# Antibody side chains at the surface of a SUI1 domain

The target is a SUI1 domain-containing protein, and the sequence shown may be just one domain of it. The site spans several strands, the face of a helix and nearby loop residues.

Target sequence: MPPQQQTAYLHRESGGRGGKVVSVVKNLILTEEDMKALAKKLKQECGTGGTVKDGMIEIQGEHRQRMAEVLRKLGYKVKIAGG

The binder is an antibody Fv, starting from: VH: EVQLVESGGGLVQPGGSLRLSCAASGFTFSDSLMNWVRQAPGKGLEWVGEIEPKILGGTTHYAESVKGRFTISRDDSKNSLYLQMNSLKTEDTAVYYCARSYFKDDYDDNDEEKSFPWGQGTTVTVSS VL: DIVMTQTPLSLSVTPGQPASISCKSSQSLDIFDGKSFLNWVLQKPGQSPQRLIYEGSKRASGVPDRFSGSGSGTDFTLKISRVEAEDVGVYYCMQTDYGFTFGQGTKLEIK

Folding the sequences together gives this model.
Amino acid sequence: MPPQQQTAYLHRESGGRGGKVVSVVKNLILTEEDMKALAKKLKQECGTGGTVKDGMIEIQGEHRQRMAEVLRKLGYKVKIAGG
Amino acid sequence: EVQLVESGGGLVQPGGSLRLSCAASGFTFSDSLMNWVRQAPGKGLEWVGEIEPKILGGTTHYAESVKGRFTISRDDSKNSLYLQMNSLKTEDTAVYYCARSYFKDDYDDNDEEKSFPWGQGTTVTVSS
Amino acid sequence: DIVMTQTPLSLSVTPGQPASISCKSSQSLDIFDGKSFLNWVLQKPGQSPQRLIYEGSKRASGVPDRFSGSGSGTDFTLKISRVEAEDVGVYYCMQTDYGFTFGQGTKLEIK
């Protein structure tokens, strides 16, 4: 599905990485290849490690603001959990 | 009008179980991120856990103090949130509230209903 | 874990006078457009908590304009321009970025 037809949901999580903070992107409708490419771009832009798991992208640390900027530039609608 | 009504509280012995319910109305429950919060007598407010909308996987997260003992669930067809409490301890004695949170985006800048009210709470007493 | 630190823990105010409560978070709560996932909550005696301020500075429906929230990043302030008898209770700052984490509360009393 093209980015312009998707909404990416950004979450902050902990506990699943030994209690360390991770930034998570959910609700992506992408091929495995496109998911890996997006994850690579997000890791590069945030200067940290990350992984693809269960259709989600996890980036080490707190990077949701930067991730939102990158995703919007790619055409995604973006929402951040917490209100 | 947004409303959240908690129920199911009561007196229970340590080691016992209790199930709390939260009936929701006035908003789209199935799209909502829902939370349980508690307040021990004479103490401040403490987050218990959350459950995400089913479209995002329905994932739950818990405070460390209740992890493994409490389970949050939802029934979107009944607009209801649940808290199953097992292996209860005296420190679980509190008033329990359900609360809604939301997802923020960059083009949603109106003042409409981003500050949802809390319910009136239901009291759980864990005592011998 | 986001730690919320509130000061003062207690206020005694003459009716009609202003009040100010400070809240600091252990990490930034900023989100889009200069807004923050910071709420102020009032619990009046014998009542359930009610939101006063959300997103750092927006008043919840029905909250009088004598209540105002300000701040960004890790530093936030709730101000009451003229305290009234009905404002008595405990005020909590609350982050909603990851779960809910609350300050210790500030008890406001009337002199």

Binder residues carry H: for the heavy chain or L: for the light chain, and unprefixed residues belong to the target. Numbering runs sequentially along each chain rather than following an antibody scheme. All structures and outcomes are computed, and none has been confirmed by experiment. Each design is built on and compared with the current lead, initially the starting Fv.

## CDR-L3 and CDR-H3 at the target's strands

Is a gain, a loss or no change predicted from L:T96Y?

Result: A large loss. In CDR-L3, L:Thr96 rests against Gly83, the last residue of the target sequence. Tyrosine may be too bulky for this spot, but the design cannot be placed reliably on the target, so its contacts are unknown.

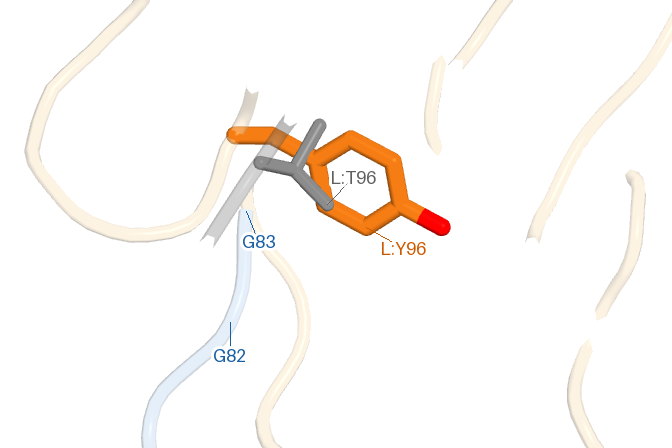
L:T96Y beside Gly82 and Gly83, with the old side chain in gray, the new one in orange and target residues in blue. The close-ups each come from a single predicted structure, whose polar contacts are dashed; a bond that most other predictions lack is treated as absent in the text.

What happens to affinity when H:F103V is introduced?

Result: Predicted affinity falls sharply. H:Phe103 in CDR-H3 lies across Tyr9, His11, Lys79, Ile80 and Ala81. No dependable binding arrangement emerges with valine, which is also hydrophobic but probably cannot cover this surface as a broad ring does.

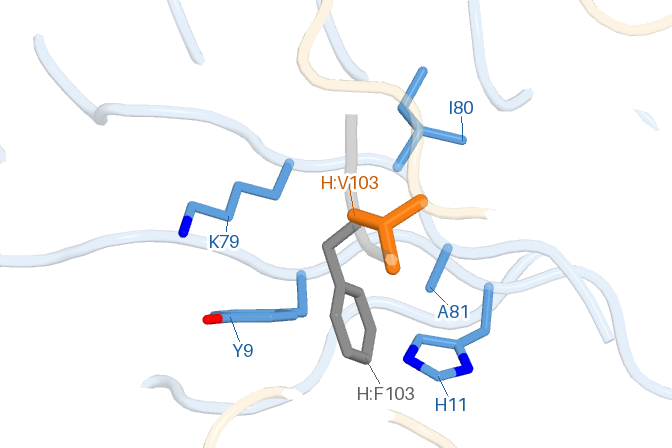
H:F103V with Tyr9, His11, Lys79, Ile80 and Ala81.

Does the L:T96H design lose affinity for the target?

Result: Yes, much of the predicted affinity is lost. Histidine replaces the threonine next to Gly83, and again the modelled complex is uncertain. Both rings tried here fare badly, suggesting that space is tight.

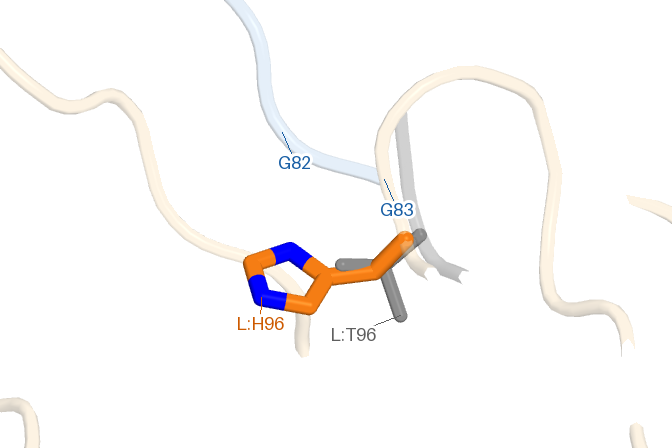
L:T96H beside Gly82 and Gly83.

## Charged side chains and the terminal strand

Gain, loss or no change from H:S101R/L:Q27E?

Result: A predicted gain, and this design becomes the current lead. In CDR-L1, the hydrogen bond from L:Gln27 to Arg12 becomes a salt bridge from glutamate. In CDR-H3, H:Ser101 only grazes Gly83, while arginine brushes Ala81, Gly82 and Gly83. The new charge pair is a plausible contributor, but neither mutation is tested alone, so neither can claim the credit.

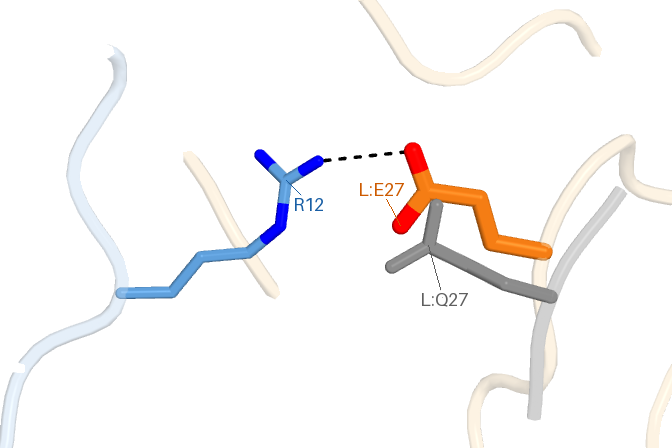
L:Q27E with Arg12.

How does affinity respond to H:E52S?

Result: Modelled affinity falls. H:Glu52 in CDR-H2 forms a salt bridge with Lys26, despite lying near the similarly charged Glu13. Serine makes no lasting target contact, and L:Phe32 also loses its packing against Gln65 and Ala68. The bridge seems to be worth more than any relief from repulsion.

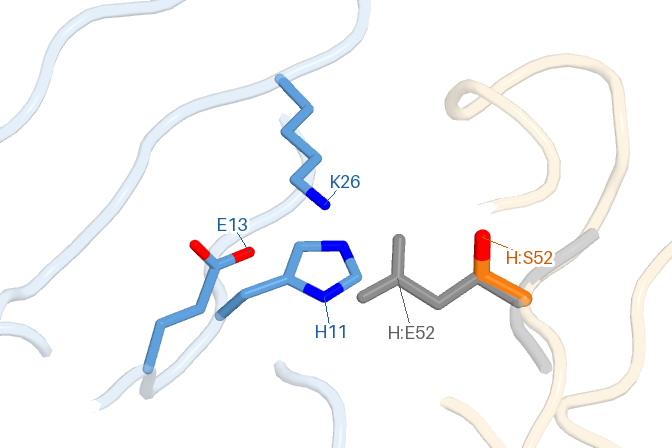
H:E52S with His11, Glu13 and Lys26.

Does the H:K104I design lose affinity?

Result: No, it gains predicted affinity and becomes the current lead. This CDR-H3 position keeps its main-chain hydrogen bond with the backbone of Ile80, and isoleucine adds packing against Gly82 and Gly83. A compact nonpolar side chain may sit better than lysine over these glycines. Elsewhere, L:Asp97 gains a salt bridge with Arg12, L:Phe37 loses contact with Ala81 and Gly83, and L:Thr96 loses a hydrogen bond to the Gly83 backbone.

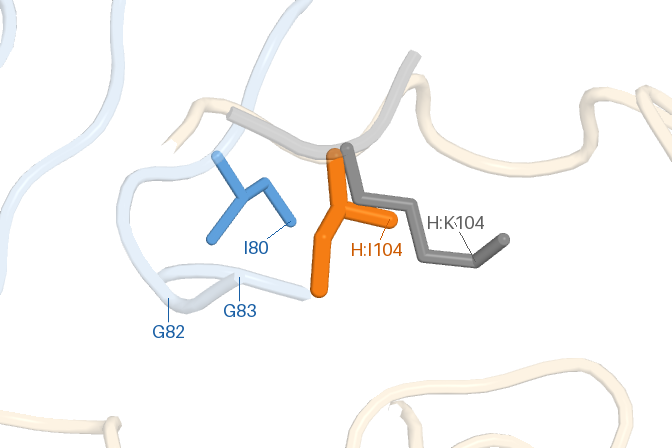
H:K104I with Ile80, Gly82 and Gly83.

## Around the strands and the helix edge

Does H:Y107D bring a gain, a loss or no change?

Result: Essentially no predicted change, so the current lead stays. H:Tyr107 in CDR-H3 leans on Arg72 in the helix, whereas aspartate only skims Lys77. The tyrosine contact appears to contribute little.

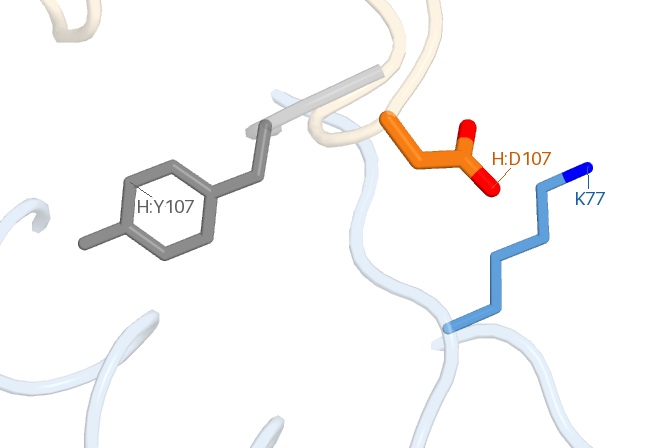
H:Y107D with Lys77, the old binder laid onto the new pose.

What happens to affinity with H:F103R?

Result: Computed affinity drops steeply. Phenylalanine covers Tyr9, His11 and Lys79 through Ala81, but the arginine design yields no trustworthy placement. Taken with the valine result, this suggests that neither length nor hydrophobicity alone can replace the aromatic ring.

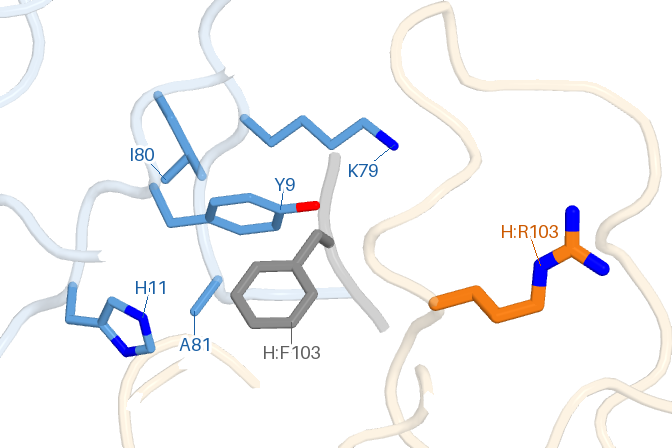
H:F103R laid onto the earlier design's pose, with Tyr9, His11, Lys79, Ile80 and Ala81.

Does H:E52D cost the binder affinity?

Result: No, predicted affinity is about the same, and the current lead keeps glutamate. Aspartate still pairs with Lys26 and still lies near Glu13, while L:Ile31 picks up contact with Ile80. Given the loss with serine, negative charge seems to matter more here than exact length.

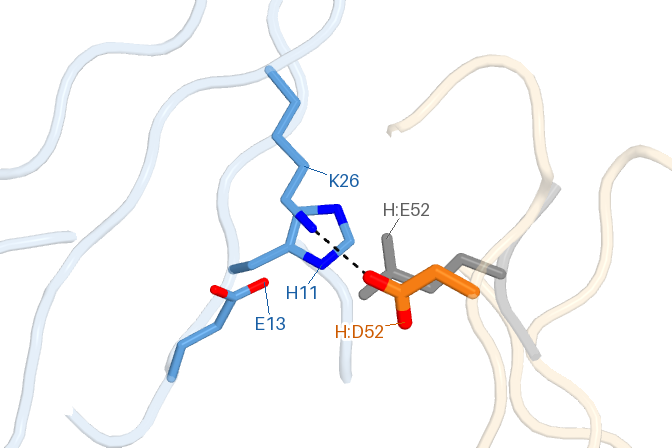
H:E52D with His11, Glu13 and Lys26.

Gain, loss or no change from L:Y98P?

Result: A predicted loss. L:Tyr98 in CDR-L3 lies against Arg12 and Glu13, and proline retains only Arg12. Neighboring L:Asp97 loses its salt bridge with Arg12, leaves the vicinity of Glu62 and meets Ala81. Proline probably both covers less surface and reshapes the loop through its constrained backbone.

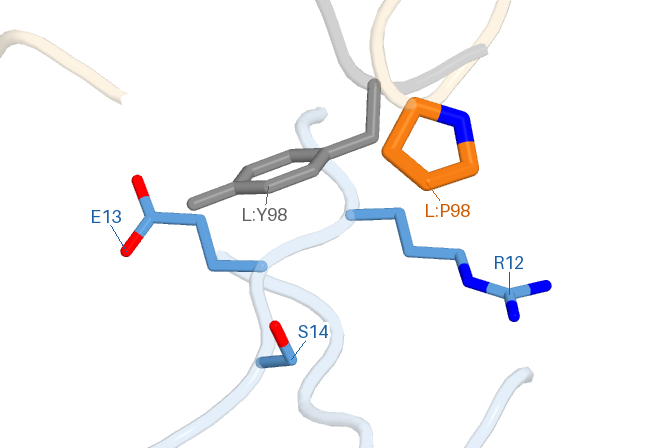
L:Y98P with Arg12, Glu13 and Ser14.

## Heavy-chain loops at the helix and Tyr9

What becomes of affinity when H:D106Y is introduced?

Result: Predicted affinity rises, making this the current lead. H:Asp106 in CDR-H3 touches Arg72 and forms a salt bridge with it. Tyrosine gives up the bridge but spreads across Ala68, Glu69, Arg72 and Val78, and its backbone hydrogen-bonds to that of Val78. H:Asp105 also gains a salt bridge with Lys79. Filling the space between helix and strand likely outweighs the lost charge pair.

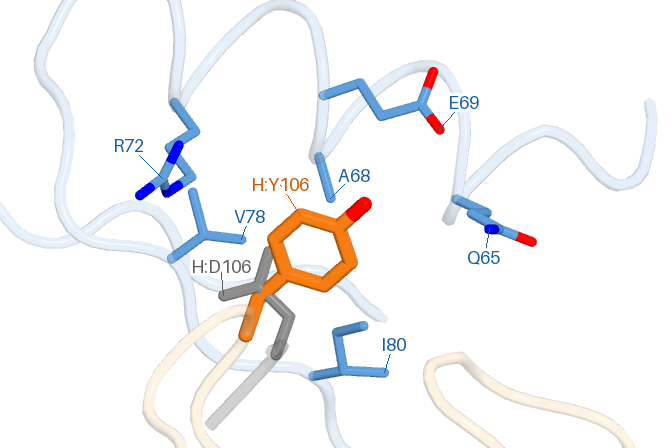
H:D106Y with Gln65, Ala68, Glu69, Arg72, Val78 and Ile80.

Does the H:L56T design lose affinity?

Result: No, modelled affinity improves, and the mutation joins the current lead. H:Leu56 in CDR-H2 contacts Tyr9, Lys26 and Asn27, while threonine contacts Tyr9, His11 and Lys26. Adjacent H:Ile55 now settles against Tyr9 and Asn27, so the smaller side chain may let the loop fit more closely.

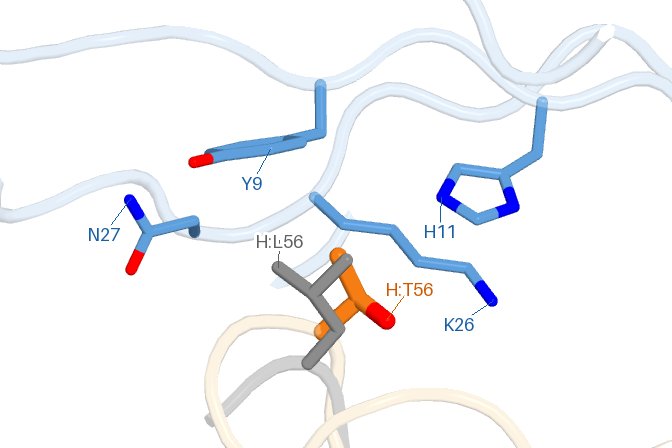
H:L56T with Tyr9, His11, Lys26 and Asn27.

With H:Tyr106 now beside it, does H:Y107D give a gain, a loss or no change?

Result: Again no appreciable predicted change, and tyrosine stays. This time aspartate keeps the packing against Arg72 and adds a salt bridge to it, but H:Asp105 loses its bridge with Lys79. The two effects may cancel.

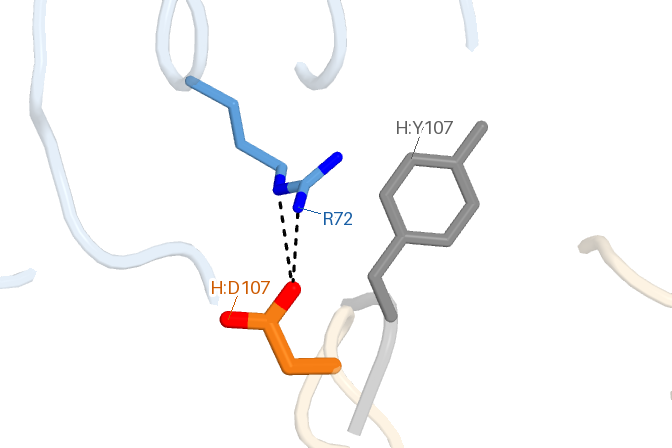
H:Y107D with Arg72.

## Loops facing Arg64, Gly82 and Asn27

What does L:D97S do to affinity?

Result: Predicted affinity holds steady, and the mutation is not kept. L:Asp97 in CDR-L3 forms salt bridges with Arg12 and Arg64 but sits near the negative Glu62. Serine instead hydrogen-bonds to Arg64. Elsewhere, H:His61 meets Glu13, H:Arg101 hydrogen-bonds to the Ala81 backbone, and Ile80 gains contact with H:Tyr106 while losing L:Ile31. The new contacts and reduced repulsion may offset the missing bridges.

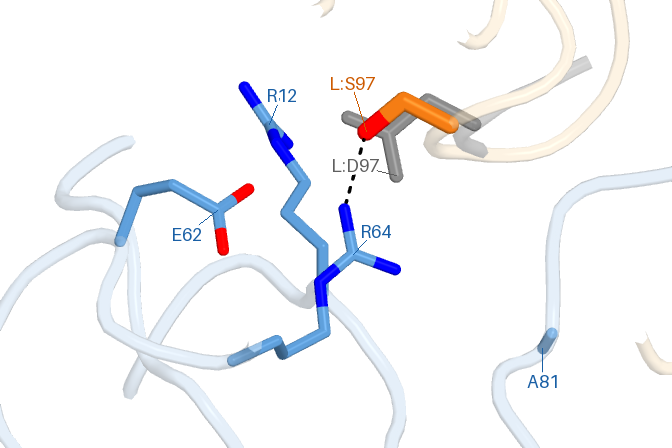
L:D97S with Arg12, Glu62, Arg64 and Ala81.

Is affinity lost with H:R101K?

Result: No, computed affinity is preserved, and arginine stays. H:Arg101 makes only glancing contact with Ala81 through Gly83, whereas lysine rests on Gly82, and L:Thr96 shifts its packing from Gly83 to Gly82. Either long, positive side chain seems acceptable at this CDR-H3 position.

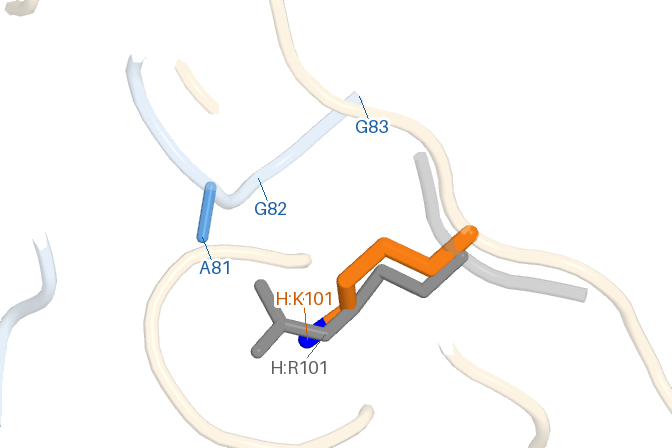
H:R101K with Ala81, Gly82 and Gly83.

Gain, loss or no change from L:F37V?

Result: No real change is predicted, so the current lead stands. L:Phe37 in CDR-L1 reaches Arg64, Ile80 and Gly82, and valine reaches only Gly82. H:Arg101 gains packing against Gly83, while H:Tyr102 loses its backbone hydrogen bond with Gly82. The contacts do not explain why these losses are tolerated.

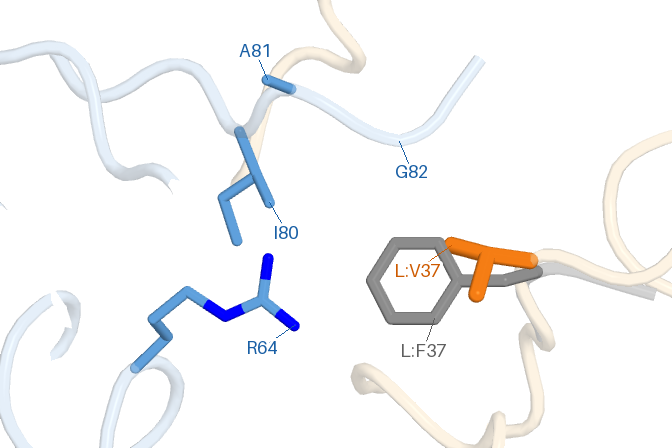
L:F37V with Arg64, Ile80, Ala81 and Gly82.

What happens to affinity when H:I55P is introduced?

Result: Predicted affinity stays about level, and isoleucine is retained. H:Ile55 in CDR-H2 touches Tyr9 and Asn27, and proline keeps only Tyr9. The Asn27 contact therefore looks dispensable.

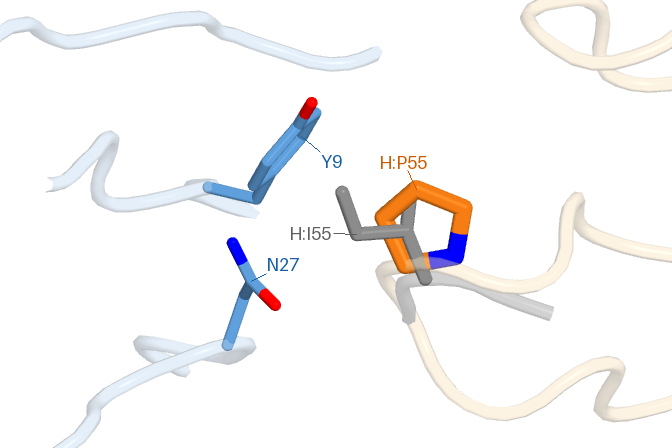
H:I55P with Tyr9 and Asn27.

## The whole interface

The best design overall carries H:L56T/H:S101R/H:K104I/H:D106Y/L:Q27E. It is predicted to bind far better than the start, with a confidently modelled interface.

Its sequence: VH: EVQLVESGGGLVQPGGSLRLSCAASGFTFSDSLMNWVRQAPGKGLEWVGEIEPKITGGTTHYAESVKGRFTISRDDSKNSLYLQMNSLKTEDTAVYYCARRYFIDYYDDNDEEKSFPWGQGTTVTVSS VL: DIVMTQTPLSLSVTPGQPASISCKSSESLDIFDGKSFLNWVLQKPGQSPQRLIYEGSKRASGVPDRFSGSGSGTDFTLKISRVEAEDVGVYYCMQTDYGFTFGQGTKLEIK

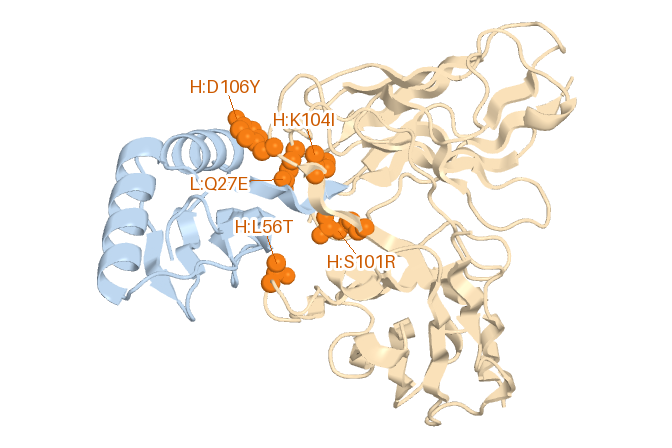
The final complex, with the target in pale blue, the binder in pale orange and side chains that differ from the start as orange spheres.

The predictions favor a binder whose CDR-H3 pairs backbone to backbone with the target's terminal strand. Along that loop they prefer phenylalanine at H:103, nonpolar isoleucine at H:104 and a tyrosine at H:106 that reaches the helix. Around it they favor an acid at H:52 for Lys26, compact threonines at H:56 and L:96, and tyrosine at L:98. Glutamate at L:27 and a positive residue at H:101 are supported only as a pair.

H:55, H:107, L:37 and L:97 tolerate the replacements tried. The changes to avoid, by these predictions, are removing the charge at H:52, placing proline at L:98 and, above all, putting a ring at L:96 or taking the ring away from H:103.